# Editing an antibody Fv against gamma-glutamylcyclotransferase

The target is gamma-glutamylcyclotransferase from a Gammaproteobacteria bacterium: MTPAHYFAYGSNMNPARVVDRGIRFTQISAAVLVGYVLSFNKRSREQKGAGHANIVIQLDGCVEGVLYQLESANEIEKMDVFEHVPTNYSRDVVSVKTQADELPAWTYFANPKVVLSGLKPPCWYLAHLLRGRPYLSDRYHEMLESIECVP

The starting Fv is: VH: QVQLVQSGAEVKKPGSSVKVSCKASGGEFEYQDYSWVRQAPGQGLEYLGEVIQIFDKANYNKKFKGRVTITADKSTSTAYMELSSLRSEDTAVYYCARPYGKKTKKGRTMLYWGQGTMVTVSS VL: DVVMTQSPLSLPVTLGQPASISCRSSQSPKRVSGFSILNWFQQRPGQSPRRLIYKTSEKESGVPDRFSGSGSGTDFTLKISRVEAEDVGVYYCMQKNITTDTFGQGTKLEIK

The site centres on the target's helical stretch from D138 to S146. Antibody residues are marked HC (heavy chain) or LC (light chain) and numbered sequentially along each; unmarked residues are the target's. At the start, R139 forms salt bridges with HC E50 and LC D101, and E142 pairs with LC K96. On one flank, HC I54 and HC F55 cover a largely nonpolar patch around A30; on the other, LC F35 lies against M143 and I147.

All structures and outcomes here are computed, from comparisons of predicted interfaces, and none is measured.

Design 1. HC I54E and LC N97K/D101T alter an isoleucine lying on A30, Y135, L136 and S137, and two partners of R139. Predicted affinity is far lower, and the Fv has no reliable placement. Burying a carboxylate and removing a salt bridge could each be costly.

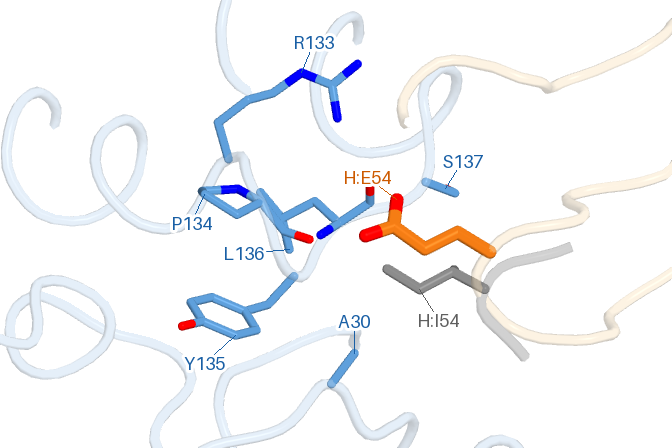
HC I54E, with the old side chain gray, the new one orange, and target residues including A30, Y135 and L136 blue. Throughout, dashed lines are the polar contacts of just the one model drawn; the text counts only contacts that most of the models share.

Design 2. In HC G101S/T109H with LC S33D, neither HC residue had a steady contact, and the serine only grazed V37 and Q58. The set is predicted to be harmless but no help, and is not kept. LC D33 settles against V37, while HC K103 and LC K55 lose their bonds to E145, perhaps an even trade.

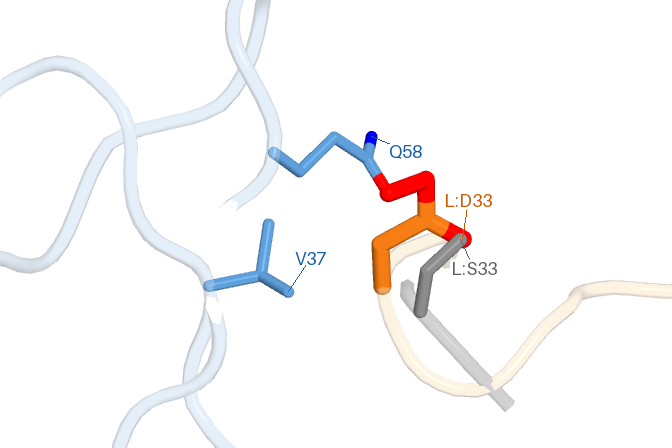
LC S33D beside target V37 and Q58.

Design 3. LC F35L/I98V/T100S trims residues that respectively touch M143 and I147, rest on Y140, and bond to R139 through the backbone. The modelled interaction gets much weaker. No dependable pose emerges, so lost packing is only a guess at the cause.

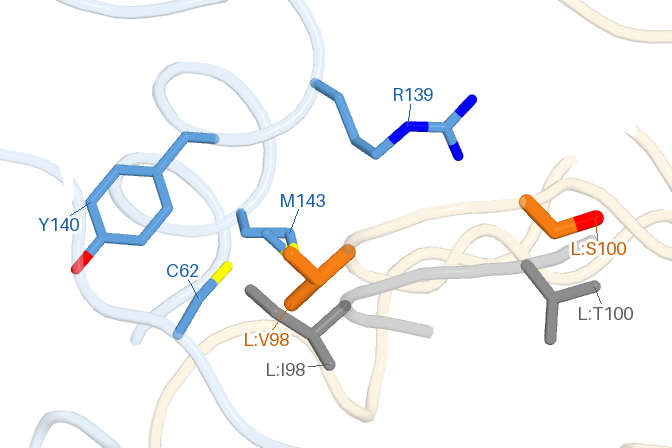
LC I98V/T100S with target C62, R139, Y140 and M143.

Design 4. HC I54Y/F55Y and LC F35V/S36M change both flanks. HC F55 sits beside HC I54 on A30, A31, V32 and E64, while LC S36, next to LC F35, brushes M143 and S146. This is a far poorer predicted binder, with uncertain docking. The A30 patch may lack room for two tyrosines, though the LC edits could also contribute.

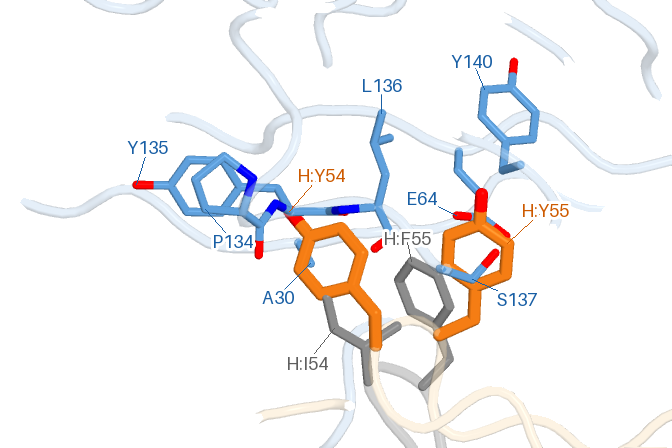
HC I54Y/F55Y near target A30, E64, Y135 and Y140.

Design 5. HC F55W enlarges the ring on the A30 patch, and LC K55D/D101V replaces a lysine touching E145 and S146 and an aspartate paired with R139. Together they are predicted to be very harmful, leaving no trustworthy pose. Plausibly, R139 misses its partner and E145 repels the new acid.

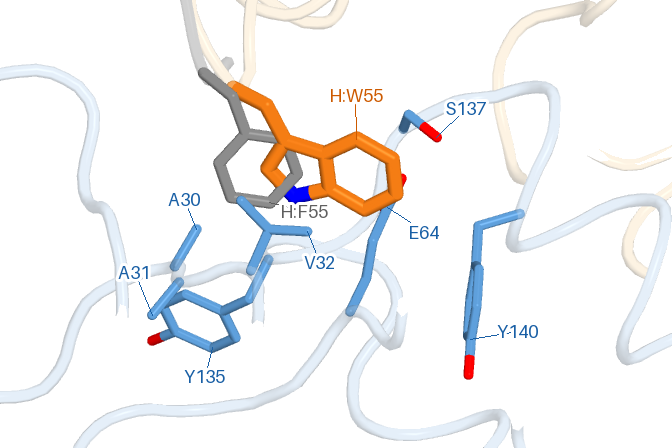
HC F55W among target A30, A31, V32 and E64.

Design 6. HC E50Y and LC I98L/D101H exchange both acids around R139, along with the isoleucine on Y140. Predicted affinity drops steeply, and the complex is poorly defined. The likely problem is an enclosed arginine with neither carboxylate left to balance it.

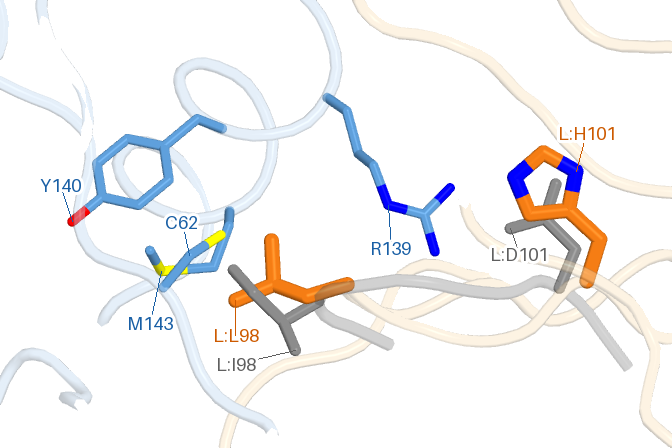
LC I98L/D101H with target R139, Y140 and M143.

Design 7. HC N59F and LC K55Y/K96F/I98E replace a glancing neighbour of R139, the lysines at E145 and E142, and the Y140 contact. The result is a much poorer predicted binder with no settled orientation. Added aromatic bulk and a charge in a nonpolar position are both suspects.

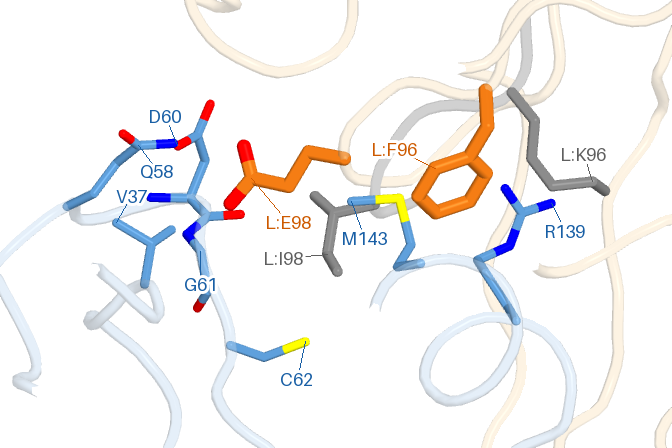
LC K96F/I98E near target D60, C62, R139 and M143.

Design 8. HC D33L comes with LC K96P/T100E. The aspartate hydrogen-bonds to the backbone of D138 and R139, and the LC pair contacts E142 and R139. Modelled binding weakens sharply, and no clear pose remains. Leucine's side chain cannot make those bonds, and proline may distort the LC loop.

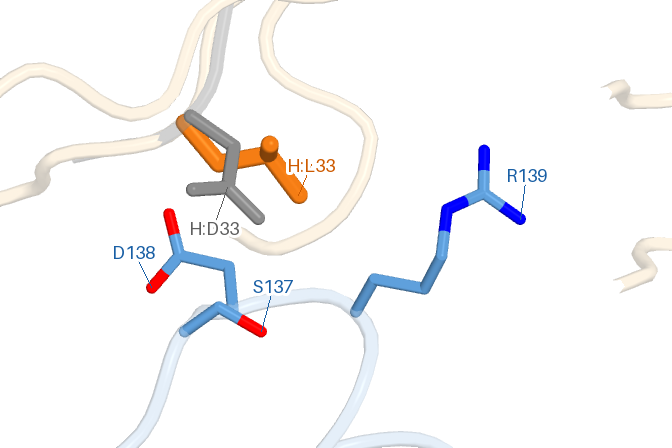
HC D33L beside target S137, D138 and R139.

Design 9. LC F35L/N97T/I98V/T100S repeats design 3, adding an edit at an asparagine whose backbone bonds to R139. Again predicted affinity is far lower, without a reliable pose. The extra threonine evidently does not rescue that combination.

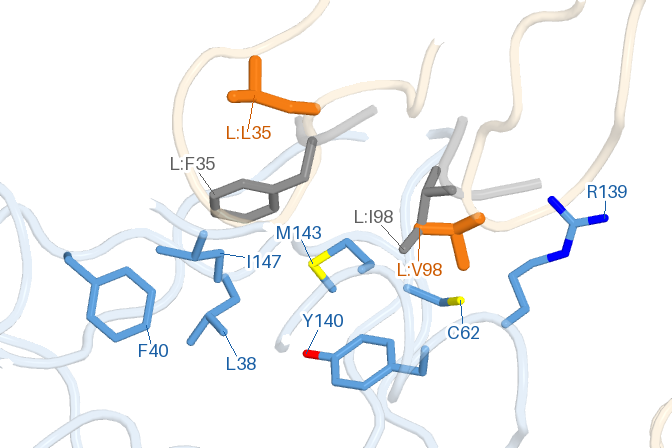
LC F35L/I98V with target L38, F40, Y140, M143 and I147.

Design 10. HC D33E/E50D/Q53D/G101K resizes the acids facing D138 and R139, and changes a backbone partner of Q99 and a glycine without steady contacts. These edits are predicted to be strongly harmful, and the docking becomes uncertain. Both acids keep their charge, so reach may matter, although the other edits cannot be excluded.

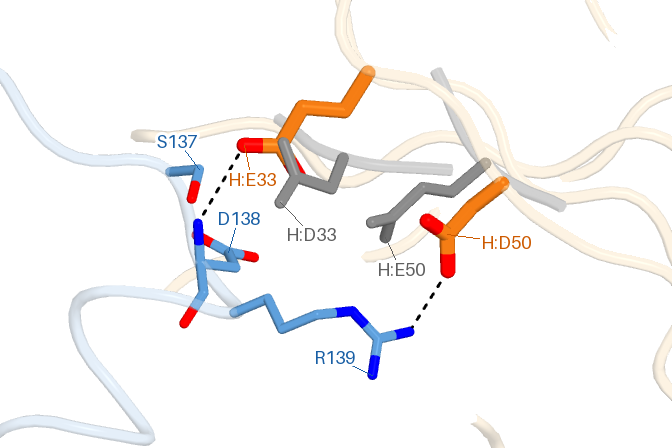
HC D33E/E50D against target S137, D138 and R139.

Design 11. HC N59W and LC K55H/N97E/I98E affect two neighbours of R139, the lysine on E145 and S146, and the isoleucine on Y140. The modelled interaction is much weaker, with no credible pose. LC I98E is shared with design 7, which fits a dislike of charge there without proving it.

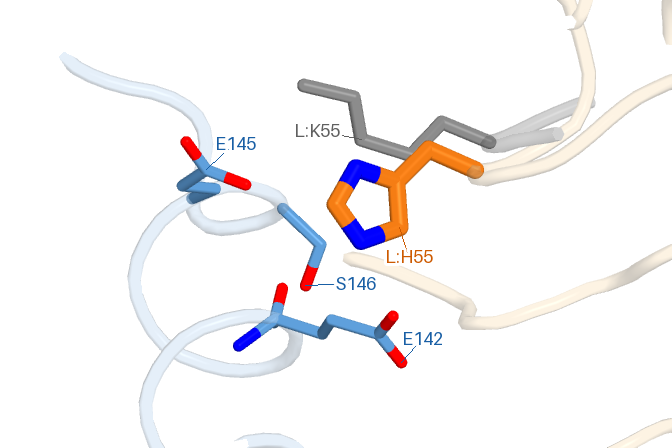
LC K55H near target E142, E145 and S146.

Design 12. HC G101S/G107T gives side chains to two glycines lacking steady contacts, and LC K96M replaces the lysine that pairs with E142 but sits close to R139. This is a better predicted binder and becomes the best design so far. HC S101 hydrogen-bonds to R133 and D138. HC T107 lies along the helix, bonding to R133, H141 and, through its backbone, E145. HC K106 and HC T109 gain contacts, although HC K103 and LC K55 lose their bonds to E145. LC M96 still touches E142, giving up the salt bridge but presumably relieving repulsion with R139. HC S101 made no steady contact in design 2, so its bonds seem to depend on the accompanying edits.

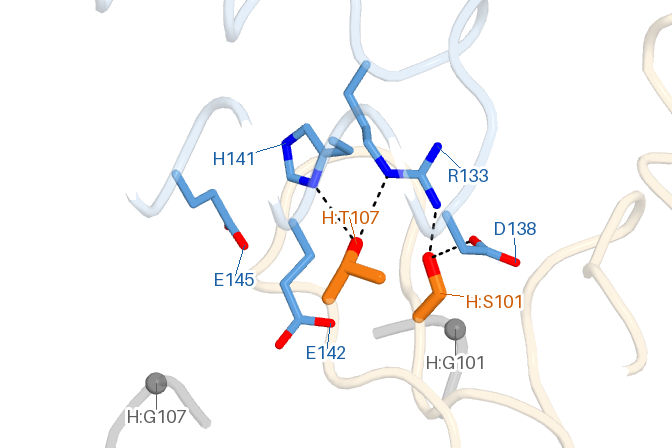
HC G101S/G107T with target R133, D138, H141, E142 and E145.

Design 13. HC Q53E/T109H and LC N97T/I98V are added to design 12, where the old residues meet, in order, Q99, D138 and E142, R139, and M143. Predicted affinity is higher, and all four are carried forward. The backbone bonds to Q99, E142 and R139 survive, as such bonds often do when side chains change. LC V98 touches both Y140 and M143, while HC Y31 reaches Q99 and LC M96 reaches R139. A closer overall fit may explain the gain. Valine's acceptance here also shifts suspicion in designs 3 and 9 toward LC F35L or LC T100S.

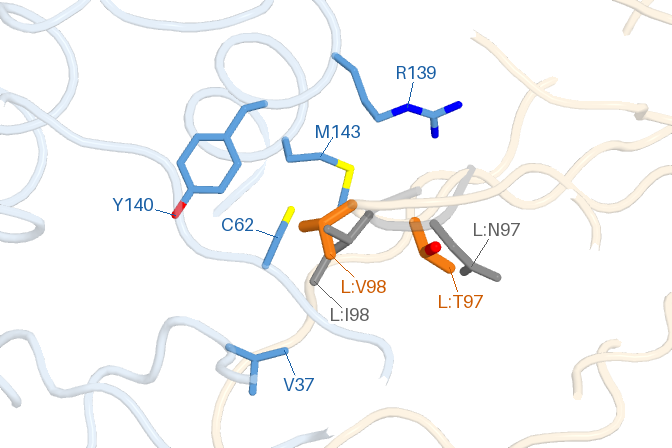
LC N97T/I98V beside target R139, Y140 and M143.

Design 14. HC K105Q and LC V32T/K55R change residues that skim E145 and L119, and a lysine resting on S146. Predicted affinity is essentially unchanged, so design 13 stays. LC R55 makes a salt bridge with E145, but the new contact brings no evident net benefit.

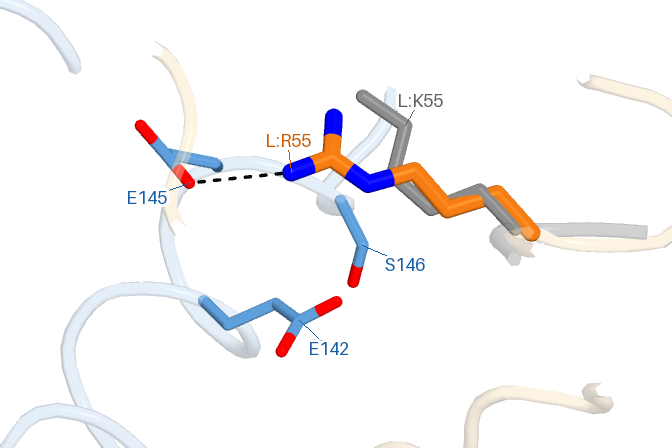
LC K55R with target E142, E145 and S146.

Design 15. HC K57L replaces a lysine at the fringe of V32, V34 and K97. LC F35V/T99F changes the ring now on L38, M143 and I147, and a threonine just reaching D60, C62 and R139. The modelled interaction gets weaker, and the edits are dropped. HC L57 meets K97 and LC F99 covers D60, G61 and C62, but LC V35 touches only S146 and I147. Losing the ring's packing may outweigh the additions, consistent with the poorer predictions whenever LC F35 shrinks.

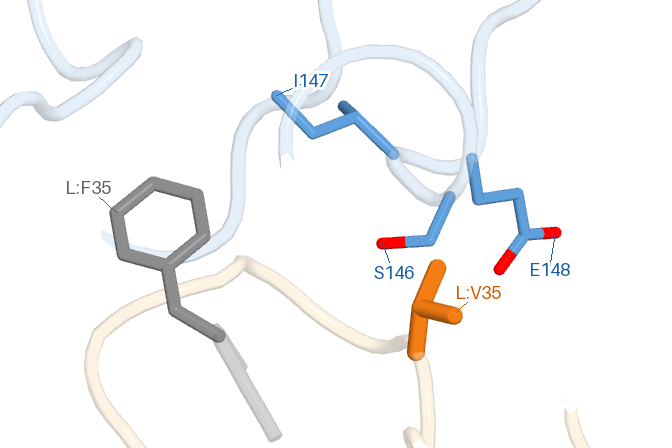
LC F35V near target S146, I147 and E148.

Design 16. HC I52K/K57L and LC S33D replace an isoleucine on S137, the same fringe lysine, and a serine grazing L38, S39 and F40. The combination is predicted to be helpful and is kept. HC K52 forms a salt bridge with E64 while lying against S137 and R139. HC L57 contacts V32 and K97, and LC D33 meets V37. The salt bridge is an attractive explanation, since the other two edits appeared earlier in sets that brought no gain, but it is never tested alone.

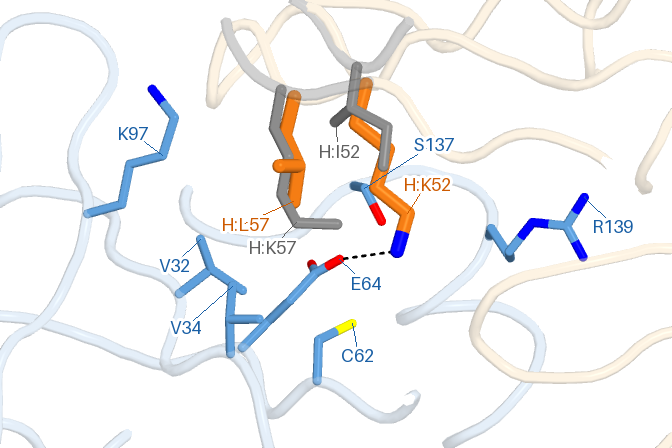
HC I52K/K57L with target V32, E64, K97, S137 and R139.

Design 16 is the best overall and a far better predicted binder than the start. It carries HC I52K/Q53E/K57L/G101S/G107T/T109H and LC S33D/K96M/N97T/I98V.

Its sequence is: VH: QVQLVQSGAEVKKPGSSVKVSCKASGGEFEYQDYSWVRQAPGQGLEYLGEVKEIFDLANYNKKFKGRVTITADKSTSTAYMELSSLRSEDTAVYYCARPYSKKTKKTRHMLYWGQGTMVTVSS VL: DVVMTQSPLSLPVTLGQPASISCRSSQSPKRVDGFSILNWFQQRPGQSPRRLIYKTSEKESGVPDRFSGSGSGTDFTLKISRVEAEDVGVYYCMQMTVTTDTFGQGTKLEIK

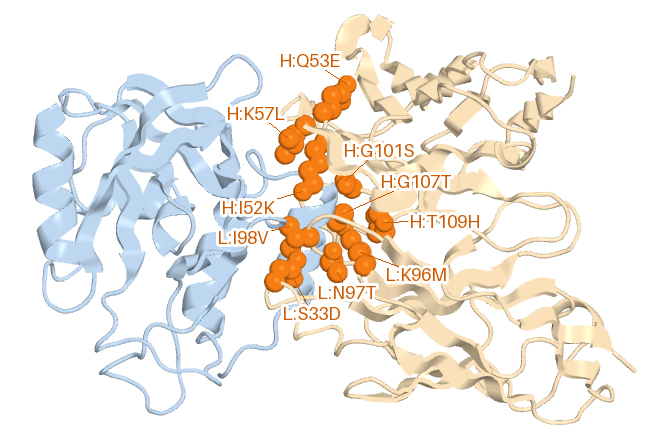
The final complex, with the target pale blue, the binder pale orange, and side chains that differ from the start as orange spheres.

The predictions favor a binder built around R139, with acids at HC E50 and LC D101, a hydrogen bond from HC Y47, and backbone bonds from LC T97 and LC T100. HC D33 holds the target backbone at the start of the helix. On the flanks they favor hydrophobic side chains: HC I54 and HC F55 on the A30 patch, an aromatic ring at LC F35, and a small branched residue such as LC V98 against Y140 and M143.

The predicted gains come with small hydroxyl side chains at HC S101 and HC T107, a neutral, flexible LC M96 beside R139, and a positive HC K52 facing E64. The predictions argue against removing or resizing the acids around R139, shrinking LC F35, enlarging the residues on the A30 patch, or placing an acid at LC position 98. Because every edit was tried alongside others, each single-position preference remains an inference.